Substitutions in a nanobody designed against a bacterial metallopeptidase family protein

The starting design is a 119-residue nanobody (VHH) that sits against a bacterial metallopeptidase family protein using its three CDR loops and part of its framework. All structures here are modeled, so every effect on binding is a prediction rather than a measurement.

The target sequence is: MNRTGFEKLVDQAIRELPREFRKKLSNVVVMVEASPSDELLDELEVPPGDTLFGLYEGTPLTERGFESPLYPDRIRIFQDPIEEECENEDEIKEEIKTTIVHEVAHFFGLDDDYLETLGY

The starting binder sequence is: EVQLLESGGGEVQPGGSLRLSCAASGFTDRIARDSWYRQAPGKQREWVSVINRFGRTRYAESVKGRFTISRDNAKNTLYLQMSSLRAEDTAVYYCAKSYYDVGGFETYWGQGTLVTVKP

Predicted complex (target, then binder):
């Protein structure tokens, strides 16, 4: 789909998240990009033939006090890999929601058992 | 801890079939992508197939139509049904799970199982 249609699905996905995740995103820049660069995939050690659907970028609160100025955190959503994984808009929206939840959970230290109770 | 164990490898004649299994423990399957990779002697490890959390499958062009990936969530086991095997399919086959956890994007590998297609 075109970028604008995909961005609307991202907005819908965010509105459908549990409230605690929506609150964590209130000061986060959400960016849509076509695909991850080869450099990024190499940096994250993504295996050949695999890809990345999204990435949360920011400094964890436990690390911020000593090393860097505060910047808005970012979450990057990669359109092409998600569309290749999915066959329809409902699946695309569910993949976006899952990607955001797991990236936010990774950044904020939420465990997998908690995510499972939310259906993610 | 995450553990993956492949089995089902062996020797087979050209045109034959094998079914590989990968038993997984220590995972949740909700976000994981389950994959098969292979590595022939002297070559780099290459992707073979993937099954996503929706059950959608994709295959490398070299195996499309001959290999089938599937998953049994109740047994936490991934399968690769290989048919019409050829000499170039000879390799060590690895299963892999990729998912996001607290440490970031992670990929976990099994130890591998050898498949040999003899002329």
């Amino acid at each position: 789909m075109n970028r604008t249609g995909f961005e609307k699905l991202v907005d819908q996905a965010i509105r459908e998240l549990p409230r605690e995740f929506r609150k964590k995103l209130s000061n986060v820049v959400v960016m849509v990009e076509a695909s991850p660069s080869d450099e990024l995939l190499d940096e994250l050690e993504v295996p050949p033939g695999d890809t990345l659907f999204g990435l949360y970028e920011g400094t964890p609160l436990t690390e911020r006090g000593f090393e860097s100025p505060l910047y808005p955190d970012r979450i990057r959503i990669f359109q092409d890999p998600i569309e290749e994984e999915c066959e329809n808009e409902d699946e695309i929206k569910e993949e976006i929601k899952t990607t955001i939840v797991h990236e936010v959970a990774h950044f904020f230290g939420l465990d997998d058992d908690y995510l499972e109770t939310l259906g993610y | 801890e995450v553990q993956l164990l492949e089995s089902g490898g062996g020797e087979v004649q050209p045109g034959g079939s094998l079914r590989l299994s990968c038993a997984a423990s220590g995972f949740t399957d909700r976000i994981a992508r389950d994959s098969w990779y292979r590595q022939a002697p002297g070559k780099q490890r290459e992707w073979v197939s993937v099954i996503n959390r929706f059950g959608r499958t994709r295959y490398a062009e070299s195996v499309k139509g001959r290999f089938t990936i599937s998953r049994d969530n109740a047994k936490n086991t991934l399968y690769l049904q290989m048919s019409s095997l050829r000499a170039e399919d000879t390799a060590v086959y690895y299963c892999a799970k990729s998912y996001y956890d607290v440490g970031g994007f992670e990929t976990y590998w099994g130890q591998g199982t050898l498949v040999t297609v003899k002329p």

Numbering runs sequentially along each chain, without an antibody scheme. In the binder's CDR1, Ile31 rests on target Thr98 and His102, while Arg33 pairs with target Asp50. CDR2 faces an acidic patch formed by target Glu85, Glu87, Glu91, Glu94 and Glu95. CDR3 lies over target Leu52, and framework residues Tyr37 and Trp109 meet target Pro47. Each trial makes one substitution in the parent sequence, meaning the best design so far.

In trial 1, with p.Ile31Arg, the predicted affinity of the binder for the target falls. In this parent, the CDR1 isoleucine lies against target Thr98 and His102, whereas the arginine variant cannot be placed reliably. A long, charged side chain is probably a poor replacement where a compact hydrophobic one is packed against a helix.

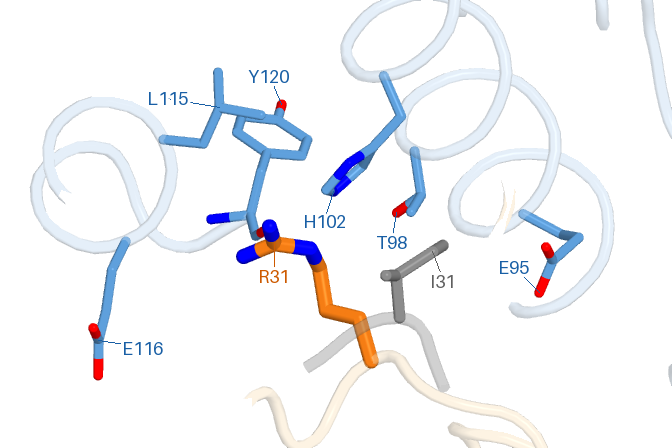
The p.Ile31Arg variant laid onto the parent's pose, with the old side chain gray, the new one orange and target residues, including Thr98 and His102, blue. Dashes in these pictures mark polar contacts in a single prediction; the text follows the consensus of the predictions, so the two can differ.

In trial 2, with p.Ser98Gln, the modeled association of binder and target seems to deteriorate. Ser98, at the base of CDR3, hydrogen bonds to target Asp50. Glutamine can also donate hydrogen bonds, but it may be too long for this spacing. The variant has no dependable pose in which to check this.

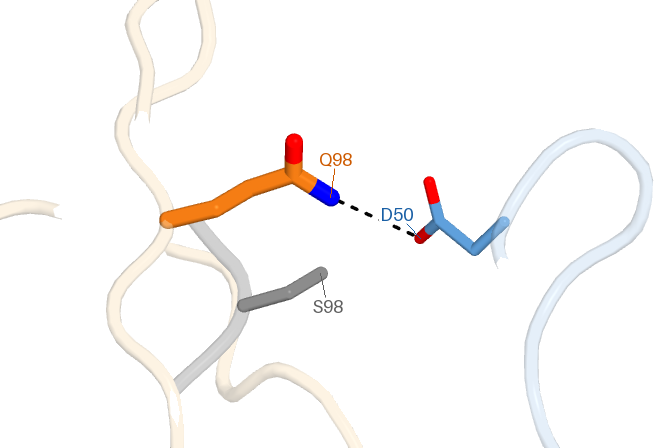
Binder substitution p.Ser98Gln beside target Asp50.

In trial 3, if the binder undergoes p.Arg33Tyr, its complex with the target is expected to form less readily. Arg33 in CDR1 makes a salt bridge with target Asp50 and a hydrogen bond to the backbone of target Thr51. The tyrosine's placement is uncertain, but a neutral ring cannot supply the charge pairing, which plausibly explains the loss.

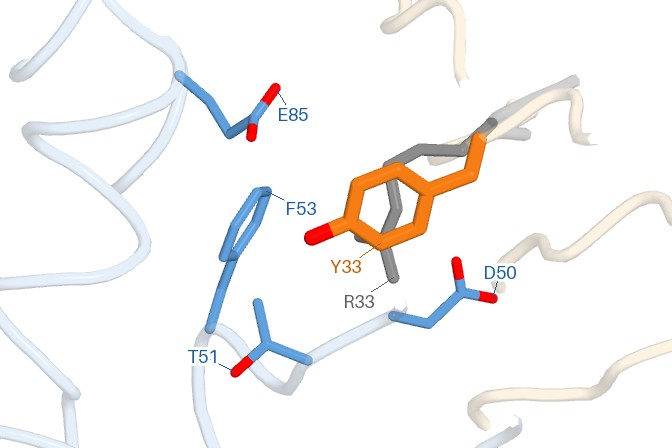
Binder substitution p.Arg33Tyr with target Asp50, Thr51, Phe53 and Glu85.

In trial 4, with p.Arg33His, the computed affinity drops. The same links to target Asp50 and Thr51 are at stake, and again no clear pose emerges. Histidine is shorter than arginine and mostly uncharged at neutral pH, so this result also suggests a need for a positive charge with long reach.

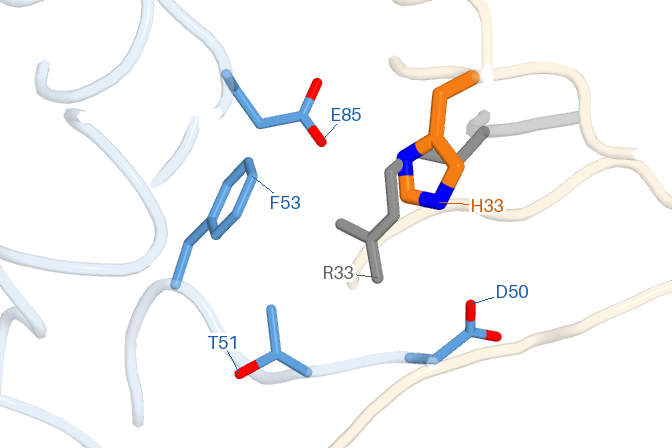
Binder substitution p.Arg33His with target Asp50, Thr51, Phe53 and Glu85.

In trial 5, with p.Phe54Thr, the predicted association seems to weaken. The ring of Phe54 in CDR2 leans on target Glu91, and the threonine variant's contacts cannot be assigned. Glutamate has a nonpolar stem beneath its charged tip, which a broad ring probably covers better than a small, branched side chain.

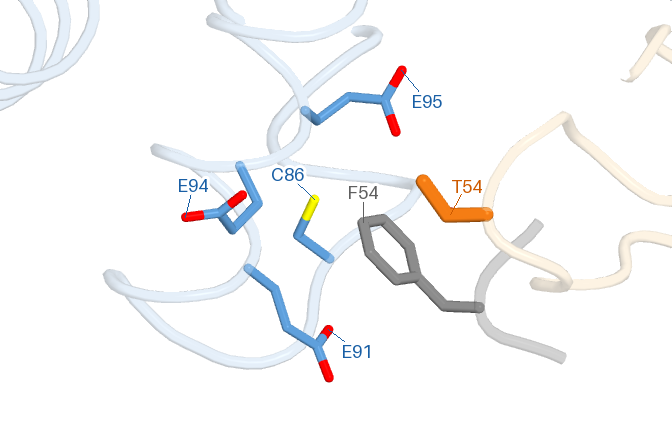
Binder substitution p.Phe54Thr with target Cys86, Glu91, Glu94 and Glu95.

In trial 6, if the binder undergoes p.Arg53Ser, the complex is predicted to form less readily. Arg53 in CDR2 forms a salt bridge with target Glu95, hydrogen bonds to the backbone of target Glu94, and both touches and hydrogen bonds to target Thr98. The serine variant lacks a trustworthy pose, and its short, neutral side chain is unlikely to span these partners.

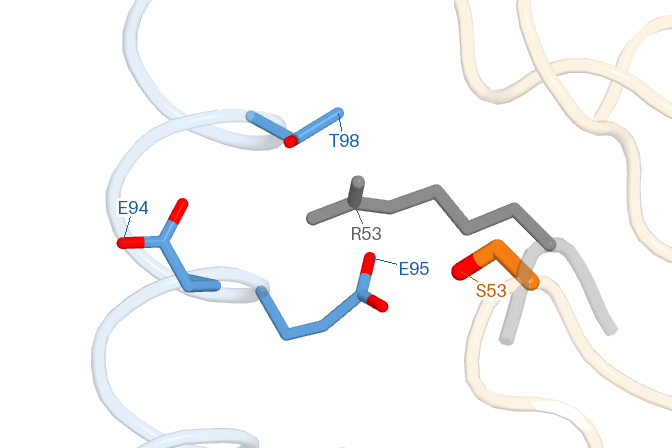
Binder substitution p.Arg53Ser with target Glu94, Glu95 and Thr98.

In trial 7, with p.Arg53Gln, the modeled affinity falls. Glutamine keeps more of arginine's length and can hydrogen bond, yet it cannot form the salt bridge to target Glu95, and its pose is also unresolved. Together with serine, it suggests that polarity alone is insufficient here. The starting design remains the parent sequence.

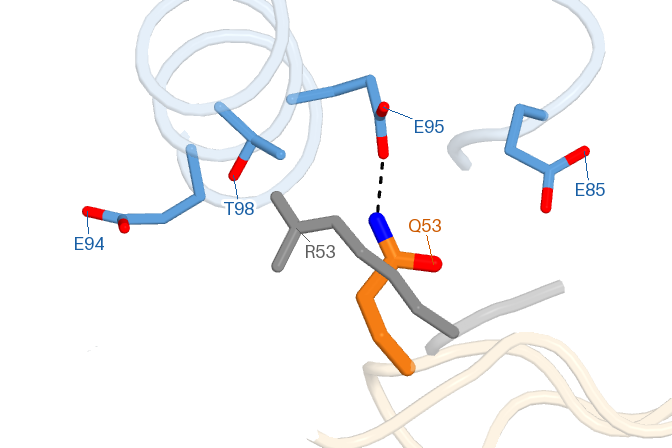
Binder substitution p.Arg53Gln with target Glu85, Glu94, Glu95 and Thr98.

In trial 8, with p.Asp101Pro, the predicted association seems to improve. Asp101 in CDR3 only grazes target His106, and proline only grazes target Glu103, while binder Tyr100 loses its hydrogen bond to the backbone of target Phe53. These contacts do not explain the gain. Proline may stiffen the loop, and removing a negative charge may help near an acidic target. The substitution enters the parent sequence.

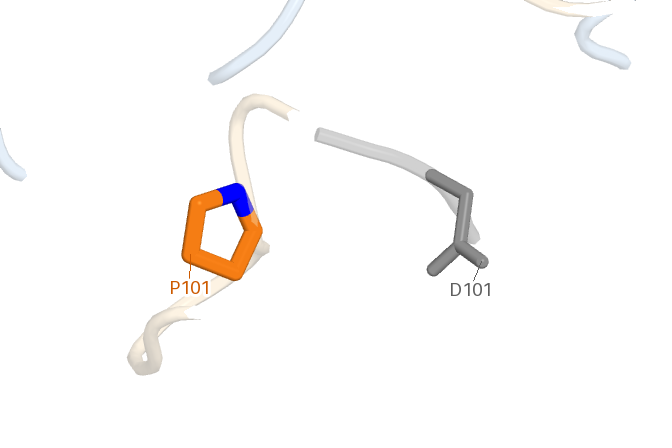
Binder substitution p.Asp101Pro, with the old binder laid onto the new pose.

In trial 9, if the binder undergoes p.Asp34Met, the complex is expected to form far more readily. Neither side chain at this CDR1 position keeps a steady contact with the target. Elsewhere, binder Arg58 gains packing and a salt bridge with target Glu85, as binder Asn52 gives up packing and a hydrogen bond there. The benefit looks indirect, perhaps arising from better packing within the nanobody or from shedding another negative charge. Met34 is carried forward alongside Pro101.

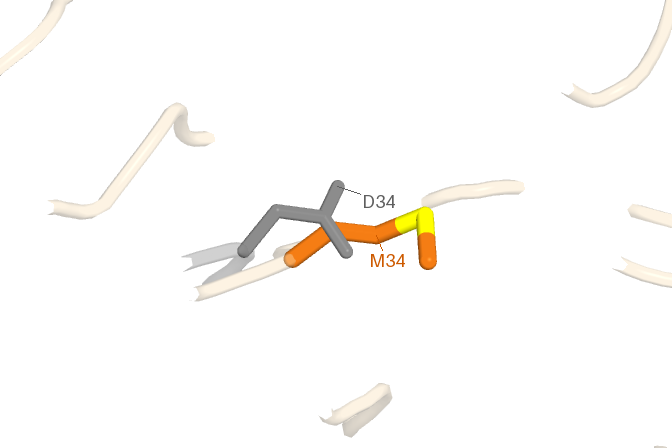
Binder substitution p.Asp34Met, with no target residue near enough to draw.

In trial 10, with p.Arg58Lys, the predicted affinity declines. Arg58 in CDR2 lies against target Glu84 and Glu85 and forms salt bridges with both, whereas lysine keeps only the bridge to Glu84. Binder Asn52 regains its contacts with Glu85, apparently without compensating. Since the charge is unchanged, arginine's broad, flat guanidinium group is probably what lets it engage neighboring carboxylates together.

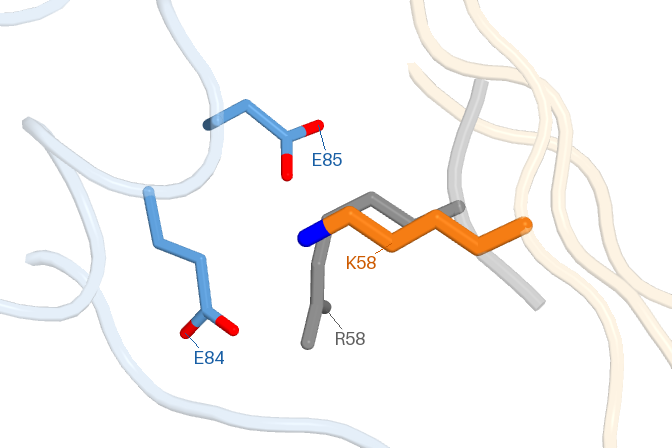
Binder substitution p.Arg58Lys with target Glu84 and Glu85.

In trial 11, with p.Glu106Gln, the computed association seems to deteriorate. Binder Glu106 in CDR3 rests on target His102 but lies near the like charge of target Asp112. Glutamine removes that repulsion, yet holds no lasting contact. The pose also shifts, and binder Arg58 loses its packing on target Glu84 and Glu85. Relieving a local repulsion may cost more than it returns when the rest of the interface moves.

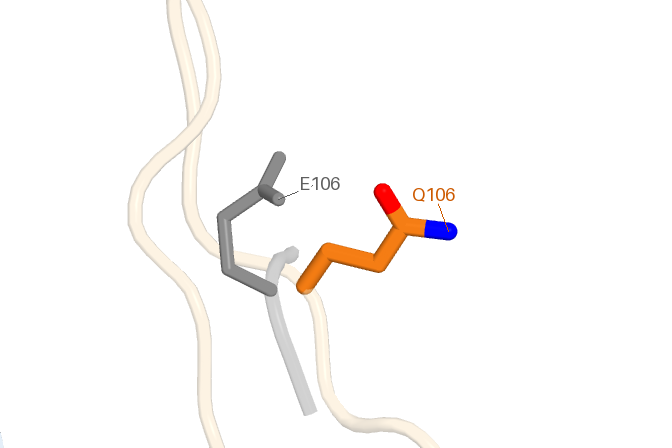
Binder substitution p.Glu106Gln, with the old binder superimposed on the new pose.

In trial 12, if the binder undergoes p.Arg33Asn, the complex is predicted to form far less readily. In the current parent sequence, Arg33 makes salt bridges with both target Asp50 and Glu85. The asparagine variant cannot be positioned with confidence. Like tyrosine and histidine, asparagine lacks the extended positive charge that this site appears to need.

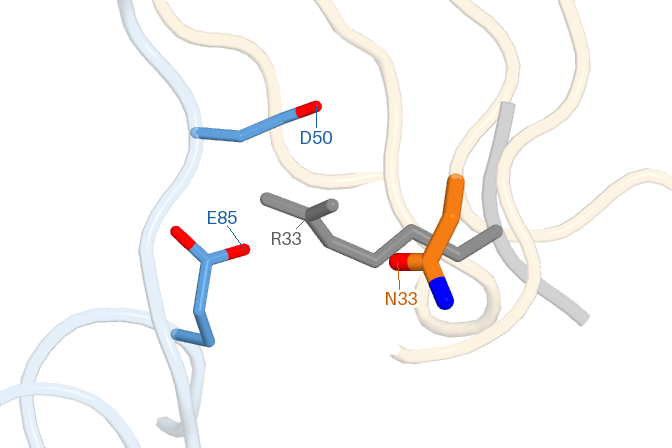
Binder substitution p.Arg33Asn with target Asp50 and Glu85.

In trial 13, with p.Arg58Asn, the modeled affinity falls. Arginine's packing and salt bridges with target Glu84 and Glu85 disappear, and asparagine finds no stable partner. Binder Trp47 also loses its packing on target Gly49. Read alongside the lysine variant, this suggests that charge, reach and shape all matter here.

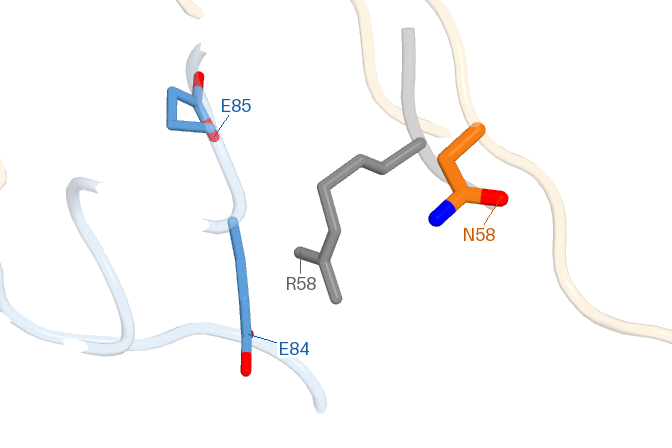
Binder substitution p.Arg58Asn with target Glu84 and Glu85.

In trial 14, with p.Pro101Val, the predicted association seems to worsen. Binder Pro101 now sits against target Leu52, whereas valine merely brushes target His106. The pose shifts, and binder Arg58 loses its packing on target Glu84 and Glu85. Valine is also nonpolar and similar in size, so proline's ring and its restraint on the backbone are the likely difference.

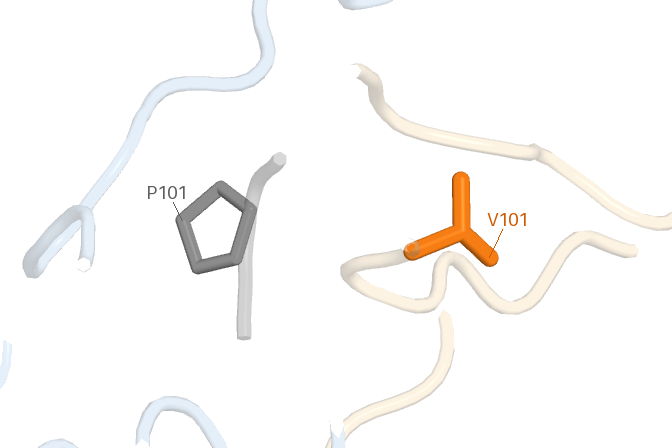
Binder substitution p.Pro101Val, with the old binder laid onto the new pose.

In trial 15, if the binder undergoes p.Tyr100Trp, the complex is expected to form less readily. Tyr100 in CDR3 nestles among target Phe53, His102 and Glu103 and hydrogen bonds to the backbone of Glu103. Tryptophan makes only glancing contact with Phe53 and His102. Its larger ring system lacks the hydroxyl and probably fits this space less well.

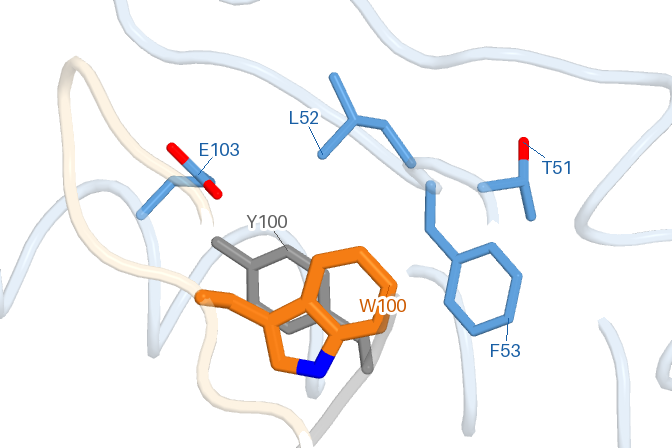
Binder substitution p.Tyr100Trp near target Thr51, Leu52, Phe53 and Glu103, with the old binder laid onto the new pose.

In trial 16, with p.Arg30Val, the predicted affinity stays about where it was. Arg30 in CDR1 touches target Gly119, and valine has no persistent contact. This arginine forms no salt bridge, which may be why it is dispensable. With no clear gain, the parent sequence keeps Arg30.

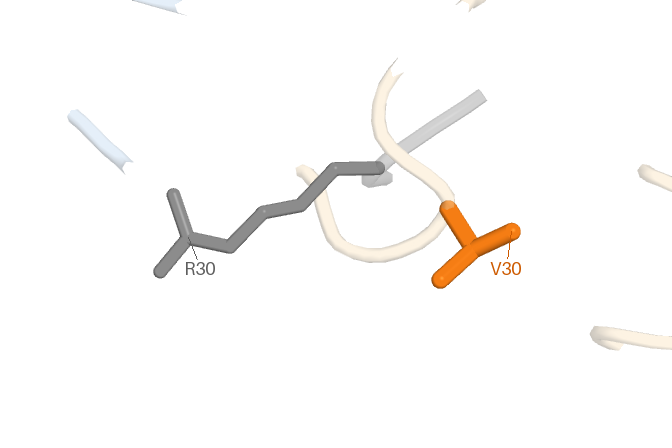
Binder substitution p.Arg30Val, with the old binder superimposed on the new pose.

In trial 17, with p.Ile31Arg, the modeled association seems to improve. Unlike in trial 1, binder Ile31 has no steady target contact, so replacing it sacrifices no interface packing. Arginine has none either, although binder Val102 gains packing on target Leu52. Longer-range attraction to the acidic target may contribute, but the contacts leave the cause open. The same substitution can thus have opposite effects in different parents, and this time it is kept.

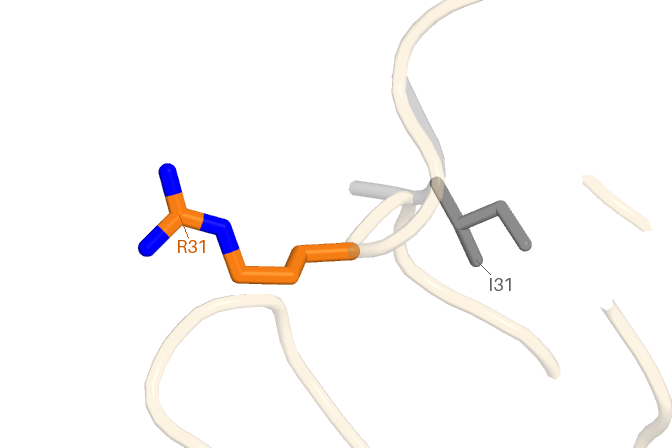
Binder substitution p.Ile31Arg, with no target residue near enough to draw.

In trial 18, if the binder undergoes p.Pro101Val, the complex is predicted to form far less readily. In this parent, Pro101 fits against target Thr51, Leu52 and Phe53, while valine only skims target Leu55, Glu103 and His106. The pose shifts, and binder Tyr37 and Gln44 lose contact with target Asp50 and Pro48, respectively, although binder Arg33 regains a salt bridge to Asp50. Proline's more extensive packing may explain why the penalty exceeds that in trial 14.

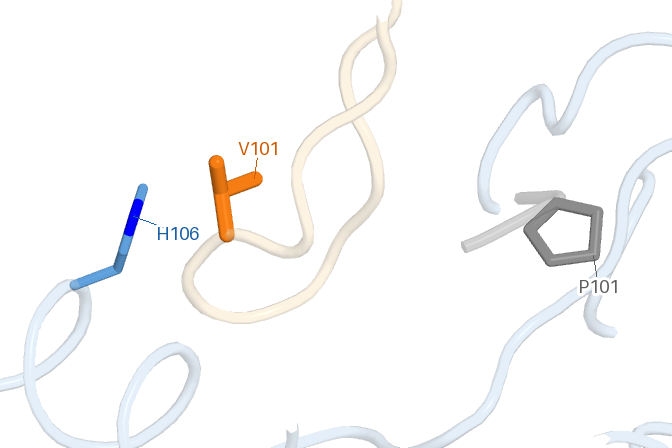
Binder substitution p.Pro101Val near target His106, with the old binder laid onto the new pose.

The best design overall carries p.Ile31Arg, p.Asp34Met and p.Asp101Pro. It is predicted to bind far better than the starting design, and its interface is modeled with confidence.

Its sequence is: EVQLLESGGGEVQPGGSLRLSCAASGFTDRRARMSWYRQAPGKQREWVSVINRFGRTRYAESVKGRFTISRDNAKNTLYLQMSSLRAEDTAVYYCAKSYYPVGGFETYWGQGTLVTVKP

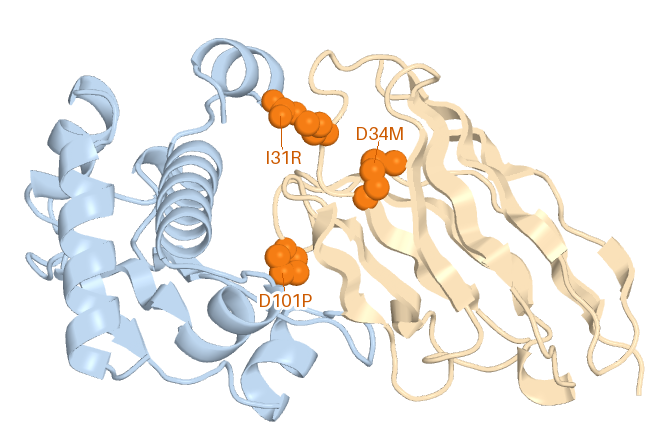
The whole final complex, with the target pale blue, the binder pale orange and the side chains that differ from the start as orange spheres.

Against this target, the predictions favor arginines that reach the acidic patch: binder Arg33 to target Glu85, Arg53 to target Glu95, and Arg58 to target Glu84 and Glu85. They also favor a phenylalanine ring at binder position 54 over target Glu91, Glu94 and Glu95, tyrosine at 100 among target Phe53, His102 and Glu103, and proline at 101 against the target loop around Leu52. Binder Arg56 adds salt bridges to target Glu87 and Glu91, and framework Tyr37, Gln44 and Trp47 hold the target loop from Pro47 to Asp50, though no trial varies these positions.

Away from direct contact, the predictions strongly prefer methionine to aspartate at binder position 34, and prefer arginine at 31 only in the parent where isoleucine has left the interface. They weigh against neutral replacements for the salt-bridging arginines, a longer side chain at 98 in the starting pose, and even conservative-looking exchanges: lysine at 58, tryptophan at 100 and glutamine at 106. Positive charge appears to suit this target, provided that the side chains also keep the reach and shape their sites require.